Substitutions in a minibinder against an Acidobacteriota toxin

Target sequence: MRTIKVAATATEDLQEIWAYVAQHDTQAANKLIKEITGKFALLRDFPQTGREQYKLLVNLRSFAVKDYLIFYQPFADRIEILRVLHGSRDIESIFDSFLDSL

Starting binder sequence: MSYPEVFQDLVDKIAEKVKTPEVQELAREAREAVEERRRRGPSSAREARINALIERAIGVLEGGVQLSEEDADRLEGLKIFIVQ

The two are predicted to dock like this:
């Protein structure tokens, strides 16, 4: 049975998204975060659903929810949610910085 | 505005209306913790402090404070991120 591990960086991404949206519409912010996190169980159960992102990181996949991308790594015993990023952002640059900080 | 700053703003807003010692102290501590985090940046200790204050705020504000619909929505949002 596979578990879900949410990295601290992904939690921080979600908090930043929430705060940005909540400045103008708190209900929309709450709904958005619940919609994004609500997909984690799908990715746990069907980890191949996301698109391969091997150029960013080995064993990395992404899955779109509205304008956001969930970045995760599937393993035999778990999935790890690494980042949640708006699709308009410079993903390659963000991942370069993220990997340097590991 | 960052996630901790949204928390501080909520508690400050309620503290303008609710003058109990419990709410006033919460507002003071939230202000201190968020300002330190703003000035010195995040760290494990500073994030843990802020999360503990949010958890305490949930207990205090849900138990005895009348919240507007918007303030209740903000509190509900903060609850999404609290891990026990």
């Amino acid at each position: 049975m596979r578990t879900i591990k949410v990295a601290a960086t992904a939690t921080e991404d979600l908090q930043e998204i929430w705060a940005y949206v909540a400045q103008h519409d708190t209900q929309a912010a709450n709904k958005l975060i619940k919609e994004i996190t609500g997909k984690f169980a799908l990715l746990r159960d069907f980890p191949q659903t996301g698109r391969e992102q091997y150029k960013l990181l080995v064993n990395l996949r992404s899955f779109a929810v509205k304008d956001y991308l969930i970045f995760y790594q599937p393993f035999a015993d778990r999935i790890e949610i690494l980042r949640v990023l708006h699709g308009s952002r410079d993903i390659e640059s963000i991942f370069d910085s993220f990997l340097d900080s590991l | 505005m960052s996630y901790p700053e949204v928390f501080q703003d909520l508690v400050d807003k309620i503290a303008e209306k609710v003058k109990t010692p419990e709410v006033q102290e919460l507002a003071r501590e939230a202000r201190e913790a968020v300002e330190e985090r703003r000035r010195r940046g995040p760290s494990s200790a500073r994030e843990a402090r802020i999360n503990a204050l949010i958890e305490r705020a949930i207990g205090v504000l849900e138990g005895g404070v009348q919240l507007s619909e918007e303030d209740a929505d903000r509190l509900e949002g903060l609850k999404i991120f609290i891990v026990q």

The target was a toxin from Acidobacteriota, possibly a single domain of it, and the binder was an 84-residue minibinder. The site lay on target helices and comprised Ala8, Thr11, Glu12, Leu14, Gln15, Trp18, Ala19, Gln23, Thr26, Gln27, Asn30, Ile33 and Lys34. All structures and binding outcomes here came from computation, not from measurement.

Each mutant carried one binder substitution and was compared with the running best. At first that was the starting design, which the model could not place reliably on the target.

The first mutant was D73E, in helix 4, where Asp73 had no dependable contacts yet. Predicted binding was essentially unchanged. The longer acid left the placement just as uncertain, and the starting design stayed.

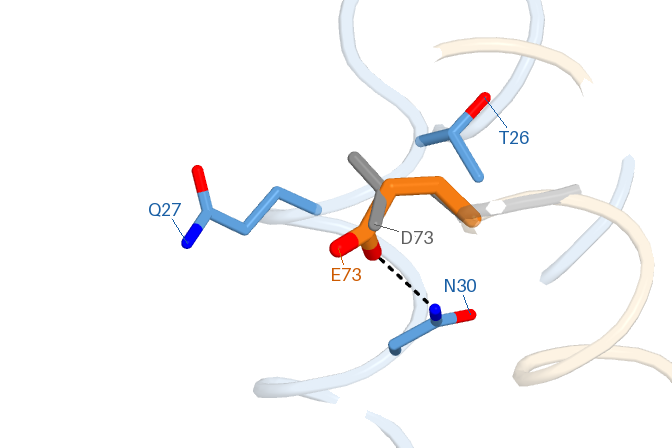
D73E near target Thr26, Gln27 and Asn30, with the old side chain gray, the new one orange and target residues blue. Here and below, any dashes link polar atoms that lie close in one sampled model; the discussion ignores those that don't recur across predictions.

S44N changed a helix 3 serine, likewise without known partners. This mutant was predicted to bind much more tightly and became the running best. The binder now had a defined pose, yet Asn44 only grazed target Ala8. So small a contact hardly explains the gain; the amide may instead have influenced the binder's local shape.

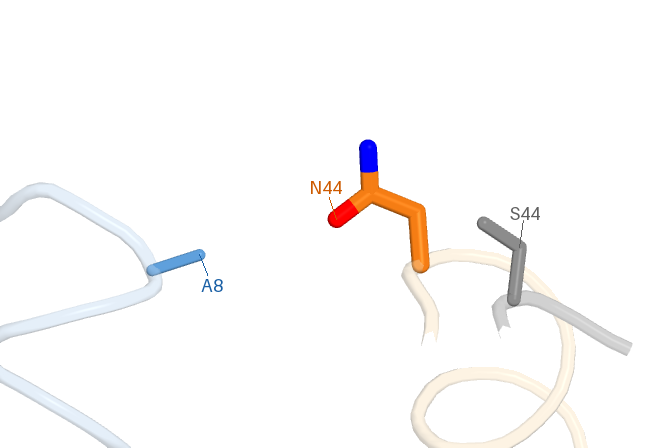
S44N beside target Ala8.

G77A added a methyl group in helix 4, where Gly77 lightly brushed target Trp18 and Asn30. The model predicted much weaker binding and no longer settled on a pose. Alanine usually suits a helix, so the likely trouble was a lack of room against the target.

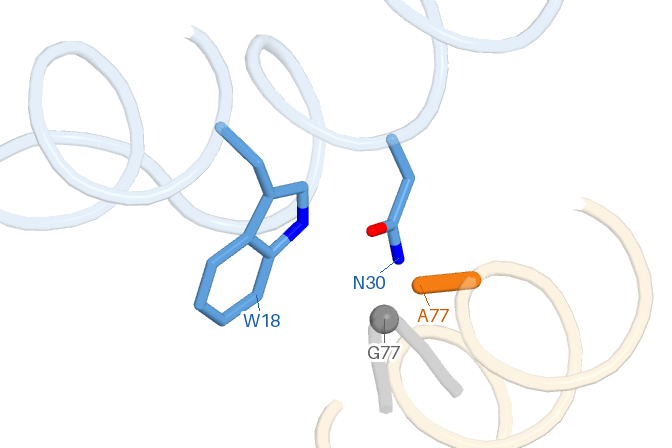
G77A with target Trp18 and Asn30.

In helix 1, Val6 packed against target Trp18. Replacing it through V6R gave a mutant predicted to bind much more weakly. No reliable placement remained, plausibly because a long, charged side chain was a poor substitute for a compact, nonpolar one against the indole ring.

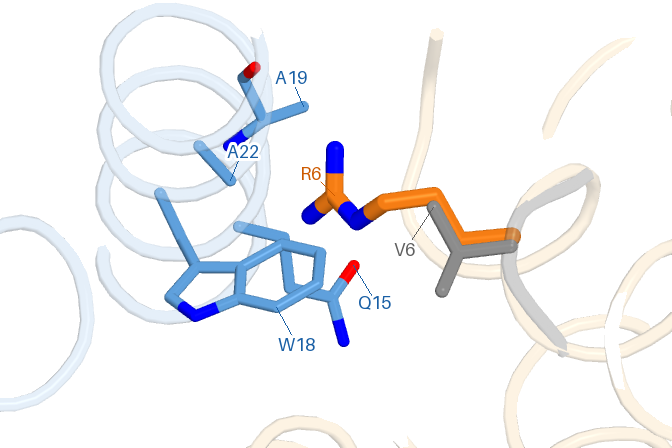
V6R laid onto the earlier pose, with target Gln15, Trp18, Ala19 and Ala22.

S2N altered the N-terminal loop, where Ser2 made glancing contact with target Ala19. Predicted binding became much weaker, and the pose uncertain. That marginal contact does not account for the loss, although serine often caps the start of a helix and asparagine might have done so differently.

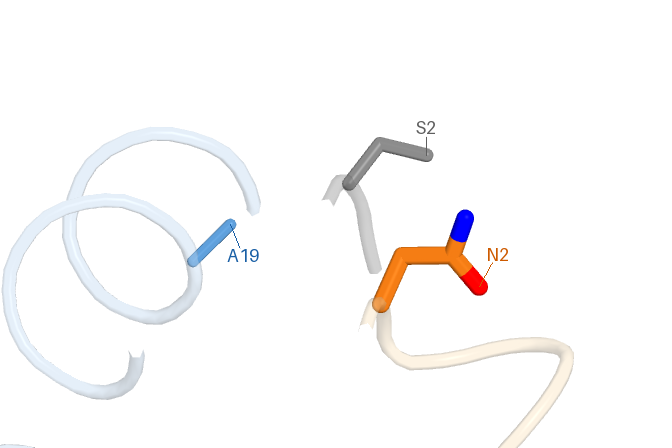
S2N beside target Ala19.

Near the other terminus, V83P replaced a loop valine that had no consistent contact with the target. The mutant was predicted to bind more tightly and took over as the running best, with Asn44 retained. Pro83 had no lasting contact either, so any benefit was probably indirect, perhaps from restraining the backbone just past helix 4.

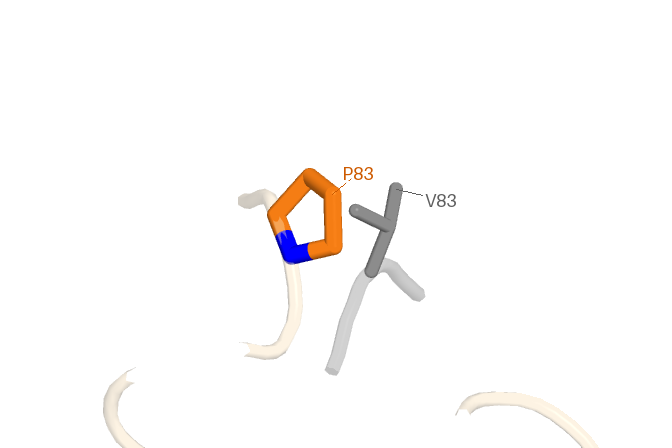
V83P, with no target residue close enough to be drawn.

D73E was then tried on this background. Here Asp73 packed against target Thr26 and Gln27, with a hydrogen bond to Gln27 and a backbone hydrogen bond to Asn30. This time the substitution was predicted to weaken binding greatly. Glu73 kept the Thr26 packing and the backbone bond and added a hydrogen bond to Asn30, but let go of Gln27. Binder Arg37 and Glu47 also lost their hydrogen bonds to target Gln15, as did binder Glu70 to target Thr26. One extra methylene apparently unsettled the wider polar network, a cost that could not show before there was a defined pose.

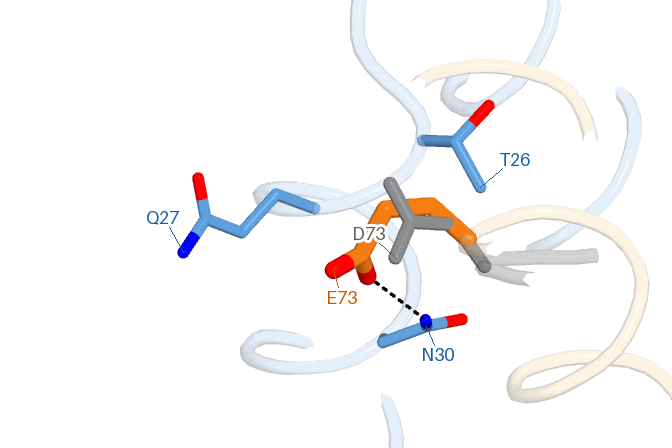
D73E with target Thr26, Gln27 and Asn30.

R37Q replaced the helix 2 arginine that hydrogen-bonded to target Gln15. The prediction was for much weaker binding, with no dependable pose. Glutamine can donate hydrogen bonds too, but it is shorter and neutral, so reach or charge probably mattered.

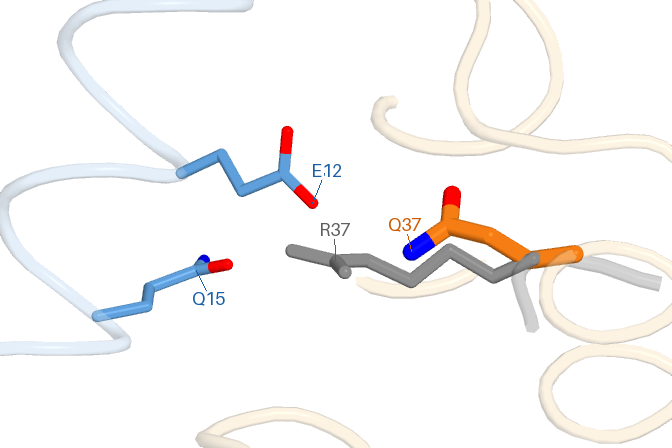
R37Q laid onto the earlier pose, with target Glu12 and Gln15.

S2N came up again, now alongside Pro83, with Ser2 still just brushing target Ala19. Once more the mutant was predicted to bind far more weakly. Its placement was again uncertain, and the contacts offered no clear reason.

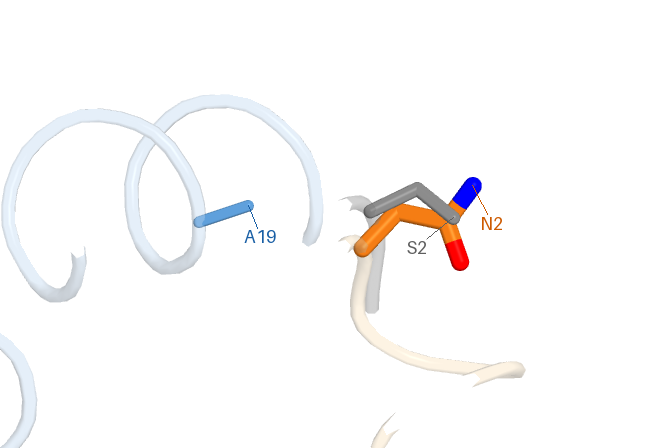
S2N next to target Ala19.

F81N changed a helix 4 phenylalanine nestled among target Leu14, Gln15, Trp18 and Ile33. Binding was predicted to be much weaker, and the model could not position the binder. A small polar amide presumably left this largely hydrophobic patch poorly covered.

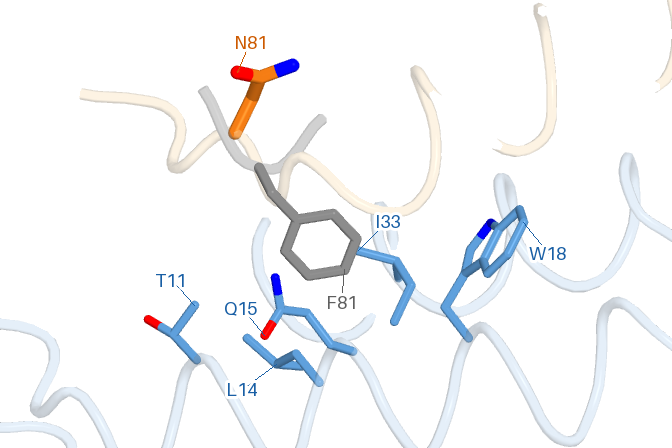
F81N with target Thr11, Leu14, Gln15, Trp18 and Ile33.

R37Y put an aromatic ring in place of the arginine bonded to target Gln15. This mutant was predicted to bind much more weakly, without a settled pose. Tyrosine offered length and a hydroxyl, but it lacks arginine's flexibility and positive charge, either of which may have been needed.

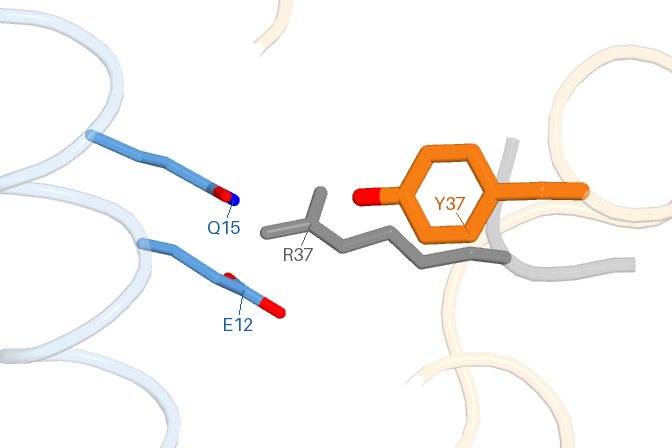
R37Y with target Glu12 and Gln15.

F81E introduced an acid where Phe81 had packed on target Leu14, Gln15, Trp18 and Ile33. Predicted binding weakened sharply. The binder shifted, leaving Glu81 only skimming target Thr37, while binder Leu78 moved onto target Trp18 and binder Ile80 onto target Leu14 and Gln15. Binder Tyr3 lost its packing on Trp18, and the hydrogen bonds from binder Glu70 and Asp73 to target Thr26 and Gln27 broke. Burying a carboxylate is costly, and the shift probably let nonpolar neighbours cover the patch instead.

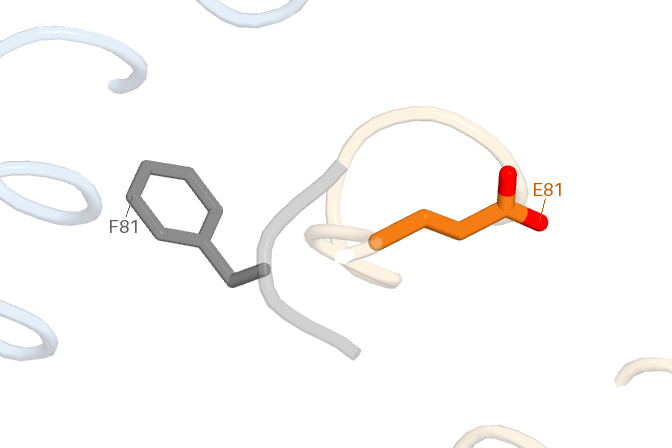
F81E with the old binder laid onto the new pose and no target residue close enough to be drawn.

P42A changed a loop proline that rested against target Ala8 and Glu12. Tighter binding was predicted, and this became the running best, carrying Asn44 and Pro83 with it. Ala42 packed on the same residues, so its contacts do not explain the gain. A small side chain without proline's ring may have let the loop sit more comfortably.

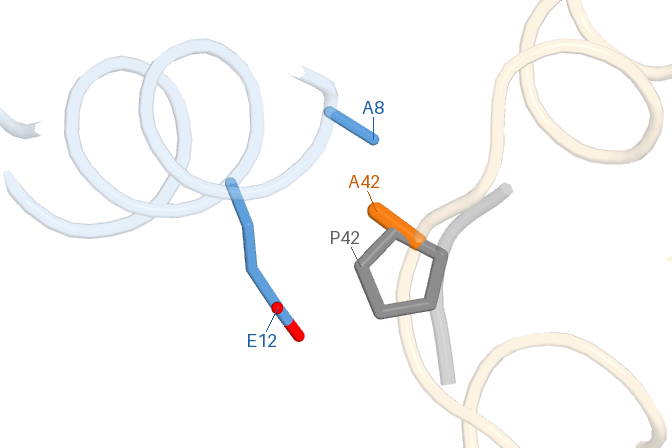
P42A with target Ala8 and Glu12.

R37N came next. In the new running best, Arg37 packed against target Glu12 and formed a salt bridge with it, besides hydrogen-bonding to target Gln15. The mutant was predicted to bind far more weakly and had no reliable pose. Like glutamine and tyrosine, asparagine is uncharged, which suggested that this position needed a long, positive side chain.

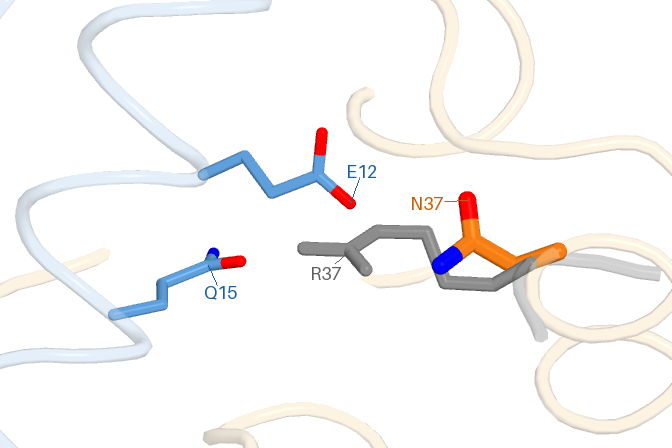
R37N laid onto the earlier pose, with target Glu12 and Gln15.

F81Y added just a hydroxyl to the ring lying among target Leu14, Gln15, Trp18 and Ile33. The model predicted much weaker binding and could not place the binder with confidence. Aromaticity alone was evidently not enough. Together with asparagine and glutamate, tyrosine pointed to a snug patch that disfavored polar groups.

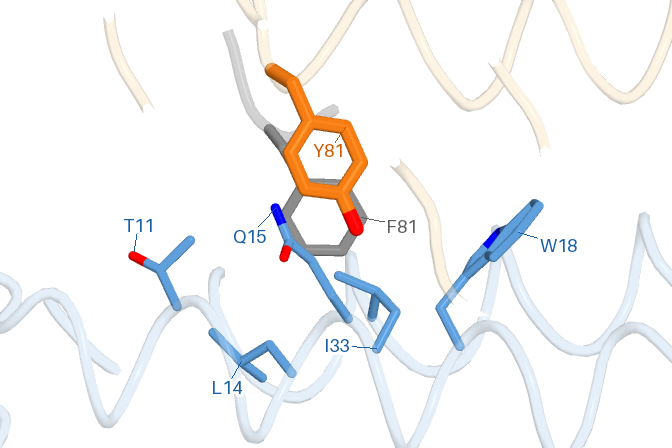
F81Y laid onto the earlier pose, with target Thr11, Leu14, Gln15, Trp18 and Ile33.

Y3D replaced a helix 1 tyrosine that lay against target Gln15 and Trp18. A large drop in binding strength was predicted, and the pose became uncertain. A short, charged aspartate probably could not supply the broad packing surface of the ring.

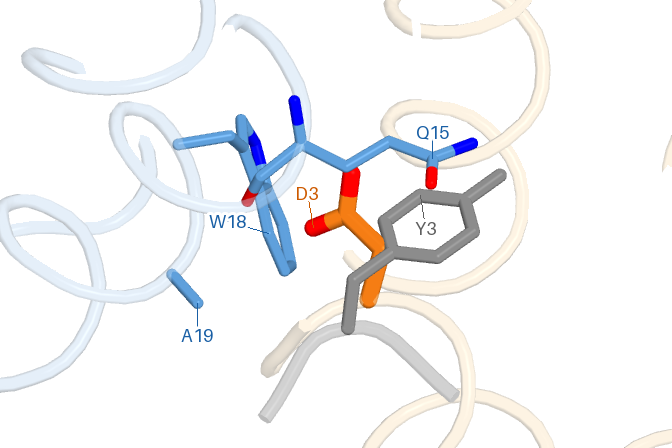
Y3D laid onto the earlier pose, with target Gln15, Trp18 and Ala19.

G77A was repeated on the current background, where Gly77 still lay lightly against target Trp18 and Asn30. As before, it was predicted to bind much more weakly, with no trustworthy placement. The repeat supported the idea that helix 4 approached too closely here for even a methyl group.

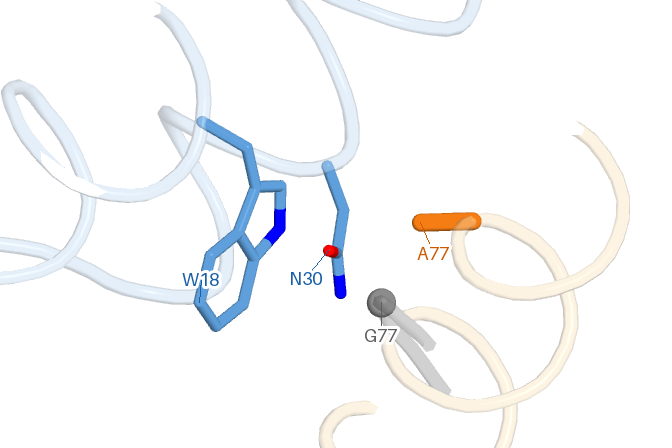
G77A near target Trp18 and Asn30.

M1F changed the N-terminal methionine, which only skirted target Ala19 and Gln23. This mutant was predicted to bind more weakly. Phe1 made the same faint contacts, so the ring found no new packing, though the contacts leave the loss itself unexplained.

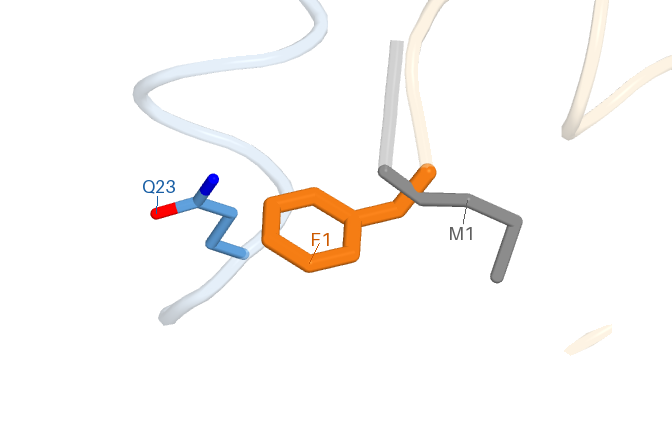
M1F beside target Gln23.

A42R placed a long, basic side chain where Ala42 packed on target Ala8 and Glu12. Weaker binding was predicted. Arg42 kept the Glu12 packing, lost Ala8 and hydrogen-bonded to target Gln15, while binder Glu76 gained a salt bridge with target Lys34. However, binder Arg37 lost its salt bridge to Glu12, and binder Glu47 lost both its packing on target Thr11 and its bond to Gln15. The new arginine seemed to compete with residues already serving that surface.

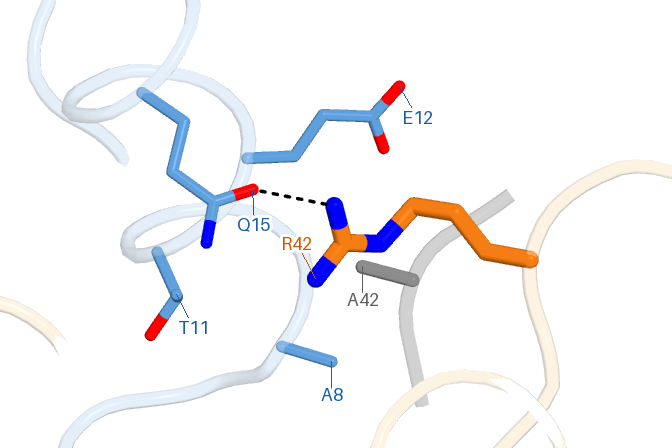
A42R with target Ala8, Thr11, Glu12 and Gln15.

The best design overall combined S44N, V83P and P42A. It had a confidently modelled interface and was predicted to bind much more tightly than the start.

Final binder sequence: MSYPEVFQDLVDKIAEKVKTPEVQELAREAREAVEERRRRGASNAREARINALIERAIGVLEGGVQLSEEDADRLEGLKIFIPQ

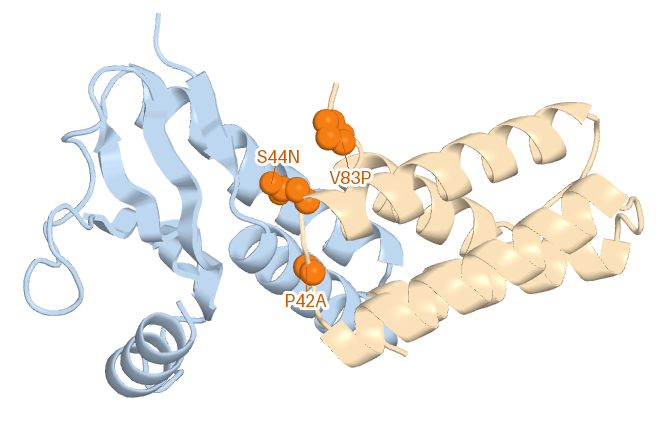
The final complex, with the target pale blue, the binder pale orange and side chains that differ from the start as orange spheres.

For this target, the predictions favored close nonpolar packing around its Trp18. That meant phenylalanine at binder position 81, also covering target Leu14 and Ile33, an aromatic Tyr3, a compact Val6, and glycine at position 77 to leave room. Binder Ile80 extended the packing over target Asn30, Ile33 and Lys34, though it was never varied.

On either side, they favored polar side chains of the right reach: binder Arg37 for target Glu12 and Gln15, and the short Asp73 for target Gln27 and Asn30. Binder Glu47 and Glu70, also untested, hydrogen-bonded to target Gln15 and Thr26 respectively. At the edges, the model preferred a small Ala42, Asn44, Pro83 and the original Met1 and Ser2. It disfavored polar groups at binder position 81, charges at 3 and 6, neutral replacements at 37, and added bulk at 42, 73 or 77, even where a longer side chain made a new hydrogen bond.